# Reading a nanobody's interface with a CDI immunity protein

The target was a CDI immunity protein domain-containing protein from Gammaproteobacteria, possibly just one domain of it. Its site spanned helices and neighboring loops, with both hydrophobic and polar side chains.

Target sequence: MKIEDLAFIASKSNNMERDITEYCEQYLCTPPECLNQLTLHVAENYHTGKYSYEFSDEVVNLVFGHMTDDFILDHTVGNTLPEPAFSIYLAFDSGEYQRRSDADTVCPIKKYTDPEIALILEEYKGT

Starting nanobody: EVQLVESGGGTVQPGGSLRLSCEVSGTDFNLNRLGWDRQAPGKQRELVATINALGLTLYADSVKGRFAISRDKDKNTVYLEMNNLKPEDTAVYYCDVEYYDFSTKRLGDSWGQGTQVTVSS

Predicted structure:
């Protein structure tokens, strides 16, 4: 199973726990690491234009739904969420609505999502 | 529940400097994005600066090169260093945080009561 297959499953499913578990067994990684890899994959392909905002947002919304599940939290210490997965989710979430403080012609995706994704990728692509 | 305590506002002359602080307290939360907004009399509230959990910063064009946001993770405190202040920077400055609350399992927003910054000769 490749990371692209996980992204597709997340876009079409309500629950991906089994698919995360299979990926982790295949690549010898933890569930939080899988979520980080998946969301970075989505962010990178969104940034290059391969994934639409809508597809990307659907994937990260399902990922966020899992971040507090026991099989994820069992691999974290204290009250923490996987990073950069959580920050990537919030970047897409910020594009979901029009703000009253912005003019009606302002695109929230271009103003909020795109700059945040670019900054996150700059931090993590160099690693 | 998240609580915010803002400090550091005041009156300065043009070209002066101020440092705003916002201490965030509470239990069972994960801070994701901290920042500062401002509202001048008769104007809409505007974003000034943000810093996320990864340390990545974003600034309004009007303050780039003059203002610097930073955070101290050990103290859960966000700072705004404001340099080369101009009369146009006169506003109430609000600390703003976005967080995940583990006890309610929800995203939350909180903001402070605001601190006045006045730049006048």
């Amino acid at each position: 199973m490749k990371i692209e297959d996980l992204a597709f499953i997340a876009s079409k499913s309500n629950n991906m726990e089994r698919d995360i578990t299979e990926y982790c067994e295949q690549y010898l990684c933890t569930p939080p690491e899988c979520l980080n890899q998946l969301t970075l994959h989505v962010a990178e392909n969104y940034h290059t234009g391969k994934y639409s905002y809508e597809f990307s947002d659907e994937v990260v919304n399902l990922v966020f739904g899992h971040m507090t599940d026991d099989f994820i939290l069992d691999h974290t210490v204290g009250n923490t969420l996987p990073e950069p997965a959580f920050s990537i989710y919030l970047a897409f979430d910020s594009g979901e609505y029009q703000r009253r403080s912005d003019a009606d012609t302002v695109c929230p995706i271009k103003k909020y999502t795109d700059p945040e994704i670019a900054l996150i990728l700059e931090e993590y692509k160099g690693t | 529940e998240v609580q915010l305590v803002e400090s550091g506002g005041g009156t300065v002359q043009p070209g002066g400097s101020l440092r705003l602080s916002c201490e965030v307290s509470g239990t069972d939360f994960n801070l994701n994005r901290l920042g500062w907004d401002r509202q001048a009399p008769g104007k809409q509230r505007e974003l000034v600066a943000t810093i996320n959990a990864l340390g990545l910063t974003l600034y309004a064009d009007s303050v780039k090169g003059r203002f610097a946001i930073s955070r101290d993770k050990d103290k859960n405190t966000v700072y705004l260093e404001m340099n080369n202040l101009k009369p146009e920077d006169t506003a109430v400055y609000y600390c703003d945080v976005e967080y995940y609350d583990f006890s309610t399992k929800r995203l939350g927003d909180s903001w402070g009561q605001g601190t006045q910054v006045t730049v006048s000769s």

Residues are numbered sequentially along each chain, not by an antibody scheme. Every structure and verdict here came from a computer model's picture of the interface, not from an experiment. Each design changed one binder residue in the parent, the best design up to that point.

## 1. Position 56 in CDR2

Changing L to R at position 56 was predicted to be harmful, and the parent stayed. The leucine had rested against target L119 and I120, whereas the variant could not be placed reliably. A charged side chain probably suited that greasy patch poorly.

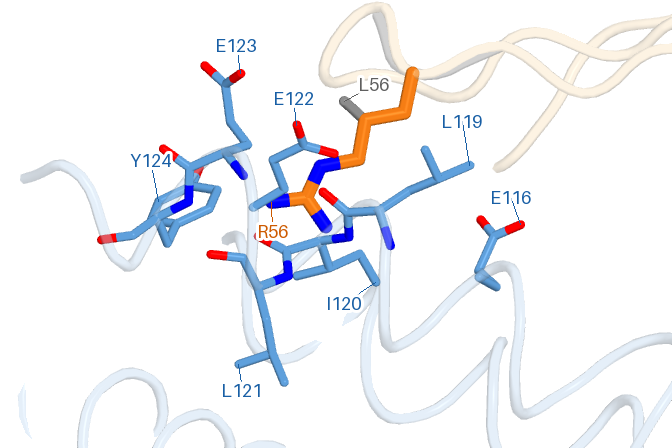
L to R at position 56, overlaid on the parent's pose near target L119 and I120, with the old side chain gray, the new one orange and target residues blue. These views use one predicted model apiece and draw its polar contacts as dashes; some don't hold up in repeat predictions, and the text doesn't count them.

## 2. Position 98 in CDR3

E to I at position 98 was predicted to be helpful and gave a new parent. The glutamate had sat near target D93, another negative charge. Isoleucine instead met target L90, likely trading repulsion for hydrophobic contact. Binder N32 also gained a hydrogen bond to target E83.

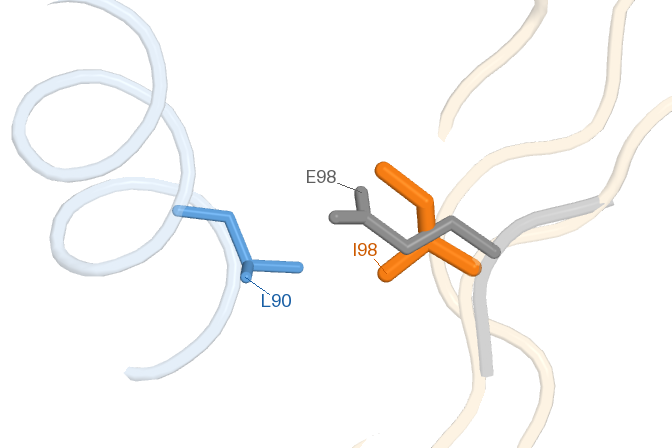
E to I at position 98, beside target L90.

## 3. Position 58 in CDR2

L to Q at position 58 came out as harmless in the prediction, with no clear gain, and was not kept. Glutamine preserved leucine's contact with target L119 and added a hydrogen bond to target E116, which evidently was not enough here.

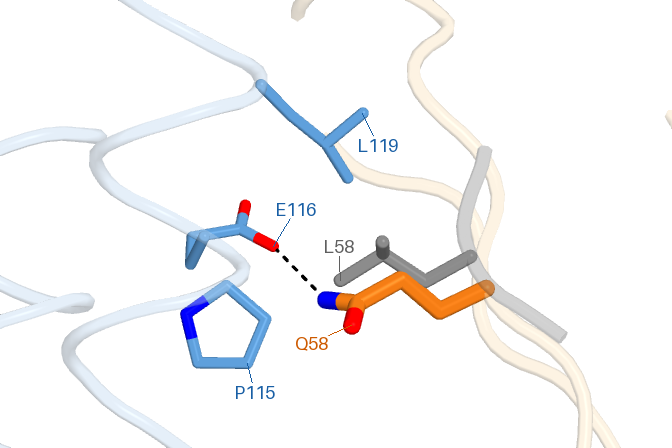
L to Q at position 58, with target P115, E116 and L119.

## 4. Position 100 in CDR3

The change from Y to L at position 100, predicted to be helpful, was carried forward. Tyrosine had touched target F64, T68, L81 and F86, and leucine retained all but F86. The smaller side chain may have fitted this largely hydrophobic spot more comfortably. Binder K105 also reached target T68.

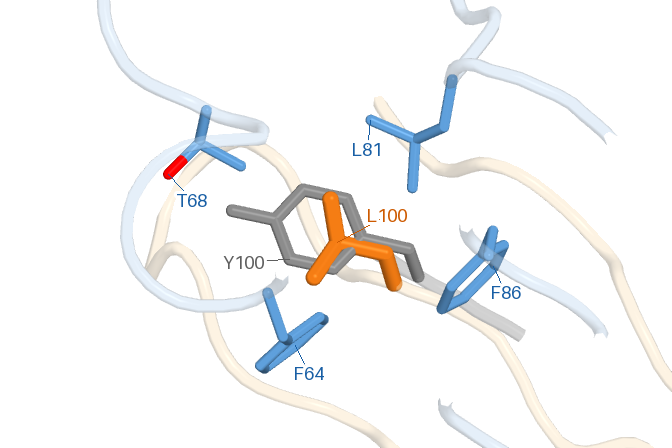
Y to L at position 100, among target F64, T68, L81 and F86.

## 5. Position 56 in CDR2

On the updated parent, L to R at position 56 was predicted to be very harmful and was dropped. Leucine's packing against target L119 and I120 again gave way to an uncertain binding arrangement, reinforcing the inference that this patch disfavored arginine.

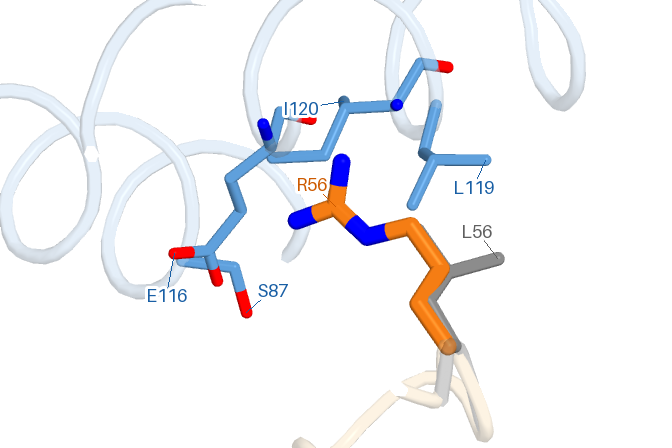
L to R at position 56, overlaid on the parent's pose near target L119 and I120.

## 6. Position 58 in CDR2

Revisited, L to Q at position 58 was predicted to be helpful and joined the parent. In this background leucine had made no consistent target contact. Glutamine touched target L119 and hydrogen-bonded to target E116, while binder R33 lost its salt bridge to E116. Glutamine perhaps counted for more now because it replaced an idle residue.

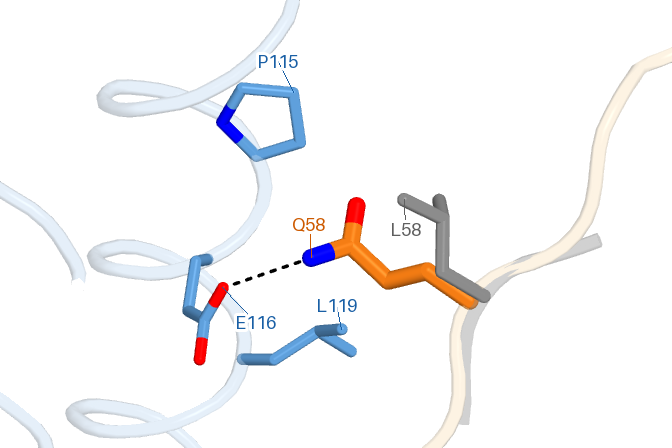
L to Q at position 58, near target E116 and L119.

## 7. Position 31 in CDR1

The model predicted L to S at position 31 to be helpful, making this design the parent. Leucine had leaned on target T80. Serine nestled against target L81 and hydrogen-bonded to its backbone, something leucine's side chain cannot do. Binder F29 gained contact with target L73, while binder R33 left target L90.

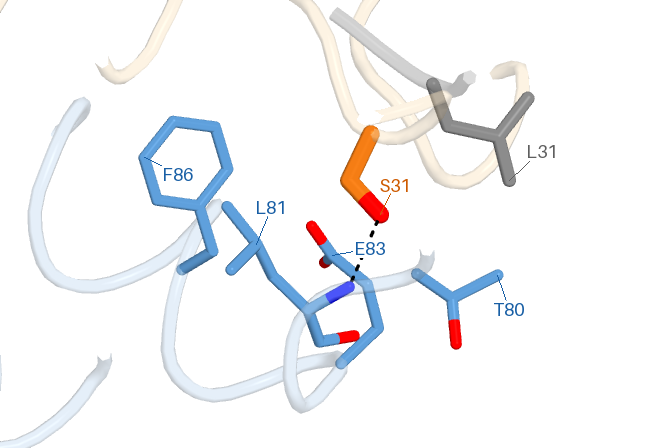
L to S at position 31, with target T80 and L81.

## 8. Position 31 in CDR1

S to I at position 31 was predicted to be strongly harmful, so serine stayed. Isoleucine lost the bond to target L81 and found no lasting partner. Binder F29 also left target L73, N79 and L81. New contacts from binder N32 to target E83, F86 and S87 apparently could not compensate.

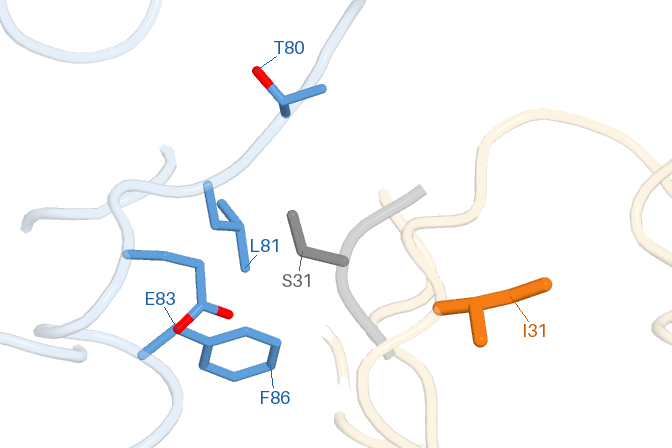
S to I at position 31, near target L81, E83 and F86.

## 9. Position 29 in CDR1

F to L at position 29 was set aside, having been predicted to be harmful. The aromatic ring had lain against target L73, N79 and L81, but leucine held no stable contact. It probably lacked the reach and broad face needed there.

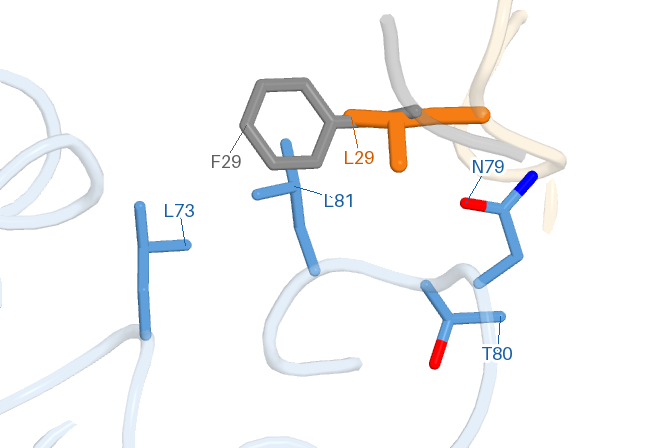
F to L at position 29, with target L73, N79 and L81.

## 10. Position 56 in CDR2

Changing L to W at position 56 was predicted to be very harmful and left the parent in place. Tryptophan kept target I120 and E123 but exchanged L119 for P84 and Y124, and binder F29 lost its contacts. Its bulk may have shifted the nanobody, so hydrophobicity alone seemed insufficient.

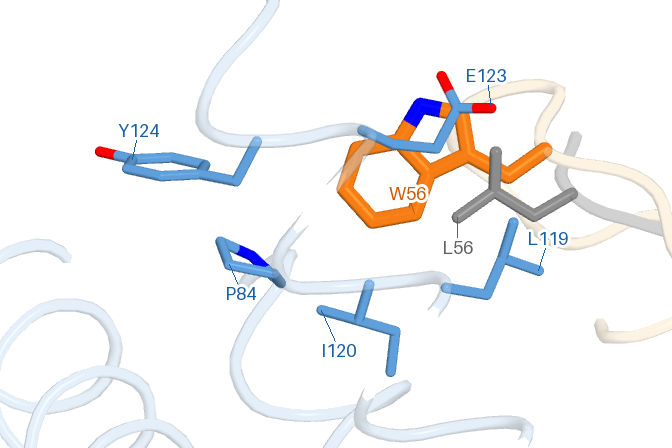
L to W at position 56, among target P84, L119, I120, E123 and Y124.

## 11. Position 100 in CDR3

L to F at position 100, predicted to be strongly harmful, was discarded. Both side chains touched target F64, T68 and L81. However, binder F102 now met target N79, T80 and L81, while binder F29 came away. The larger ring possibly rearranged CDR3 at CDR1's expense.

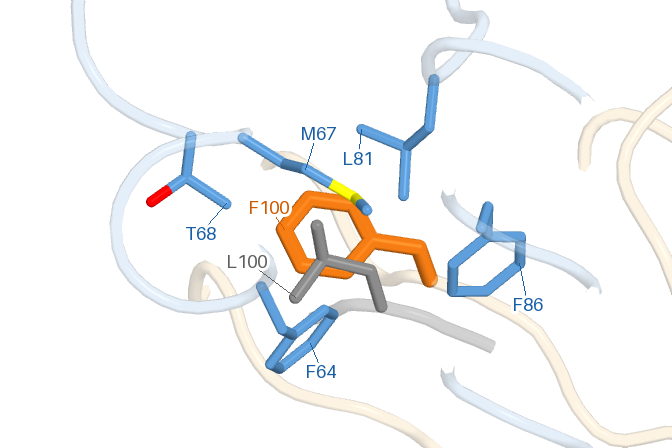
L to F at position 100, with target F64, T68 and L81.

## 12. Position 100 in CDR3

The reversion from L to Y at position 100 was predicted to be very harmful, and leucine remained. Tyrosine kept the same neighbors and added a hydrogen bond to target T68. Yet binder F102 again took over from F29 at target N79 and L81, suggesting that an aromatic ring's cost outweighed the bond.

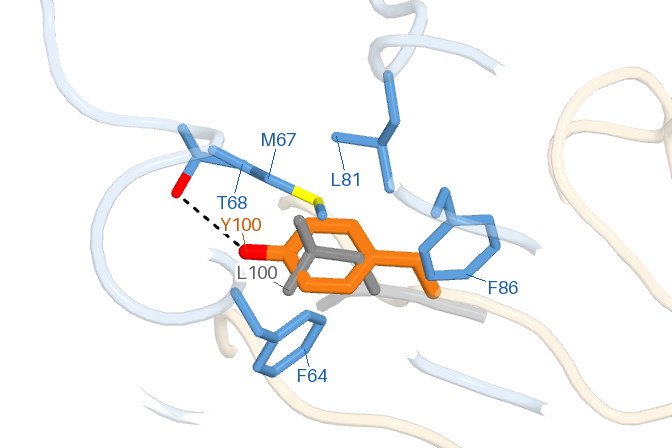
L to Y at position 100, with target F64, T68 and L81.

## 13. Position 31 in CDR1

For S to H at position 31, the predicted effect was severely harmful, and the parent was retained. Histidine touched target T80 without serine's bond to the L81 backbone, and binder F29 lost its hold. Like leucine and isoleucine, histidine was probably too large to tuck in here.

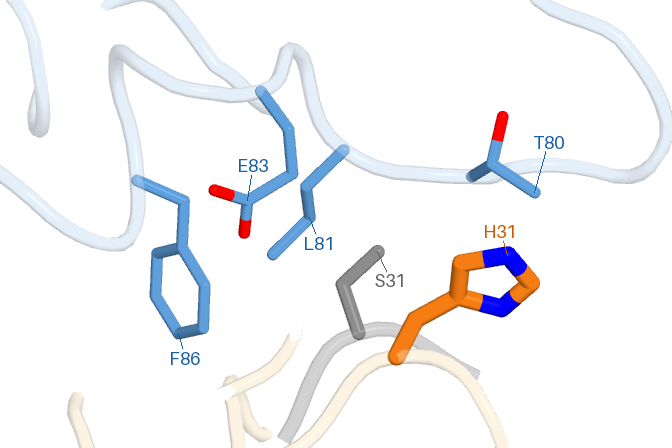
S to H at position 31, beside target T80 and L81.

## 14. Position 30 in CDR1

N to D at position 30 was predicted to be harmless but no better, and was not adopted. Either residue formed a backbone-to-backbone hydrogen bond with target N79, which likely explained the tolerance. Binder D28 and S31 gained contacts with target N79 and F86, respectively, without clear benefit.

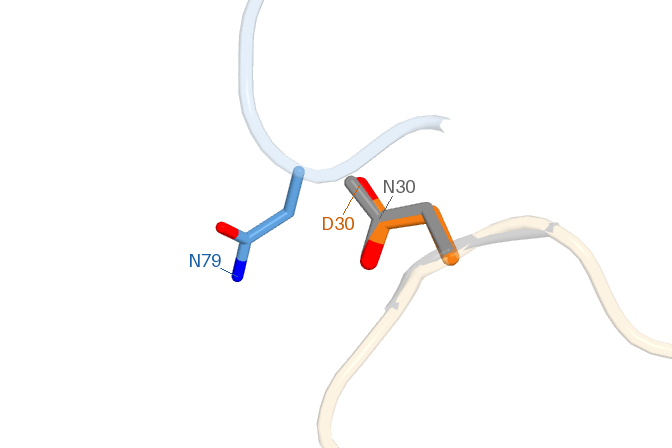
N to D at position 30, next to target N79.

## 15. Position 100 in CDR3

L to M at position 100 was predicted to be harmful and was not kept. Methionine still touched target F64, T68 and L81, but binder F29 left target L73 and L81, and binder N30 lost its backbone bond. Leucine's compact, branched shape seemed to suit the site better than a longer, flexible chain.

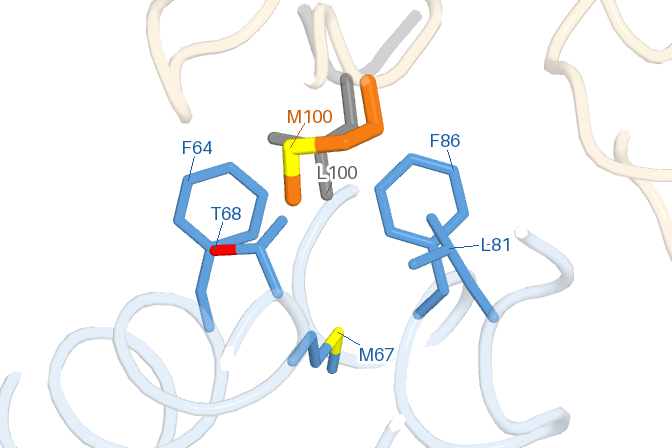
L to M at position 100, with target F64, T68 and L81.

## 16. Position 57 in CDR2

T to E at position 57 was predicted to be very harmful, leaving the parent unchanged. Both residues only grazed target L119, though binder F29 lost its contacts. The local contacts did not explain so large an effect.

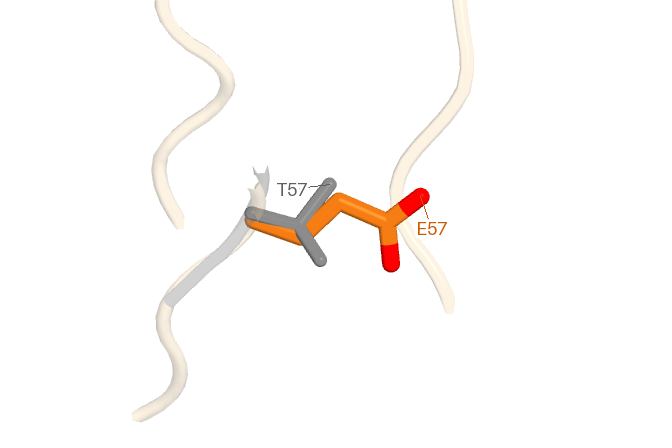
T to E at position 57, with no target residue near enough to draw.

## What the predictions favored

Design 7 was the best overall, predicted to be far better than the start, with a confidently modelled interface. It carried E to I at position 98, Y to L at position 100, L to Q at position 58 and L to S at position 31.

Final nanobody: EVQLVESGGGTVQPGGSLRLSCEVSGTDFNSNRLGWDRQAPGKQRELVATINALGLTQYADSVKGRFAISRDKDKNTVYLEMNNLKPEDTAVYYCDVIYLDFSTKRLGDSWGQGTQVTVSS

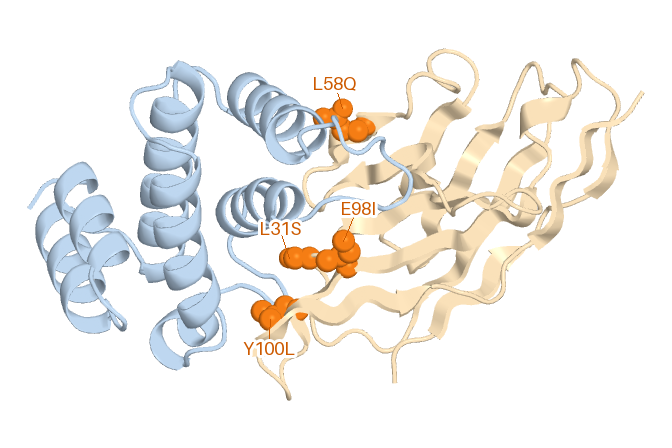
The final complex, with the target pale blue, the binder pale orange and the changed side chains as orange spheres.

In CDR1, the predictions favored aromatic F29 against target L73, N79 and L81, and small, polar S31 bonded to the L81 backbone. Position 30 worked through its backbone and tolerated N or D.

In CDR2, they favored medium-sized, hydrophobic L56 against target L119 and I120, and hydrogen-bonding Q58 at target E116. In CDR3, they preferred compact L100 against target F64, T68 and L81, and uncharged isoleucine at position 98, although its L90 contact did not persist. Binder N52, L54 and L107 also carried the interface but were never varied.

The predictions argued against bulk at binder position 31, leucine at 29, arginine or tryptophan at 56, glutamate at 57 or 98, and aromatics or methionine at 100. Many harmful changes coincided with F29 leaving the target, so a new contact was best judged alongside what the rest of the interface lost.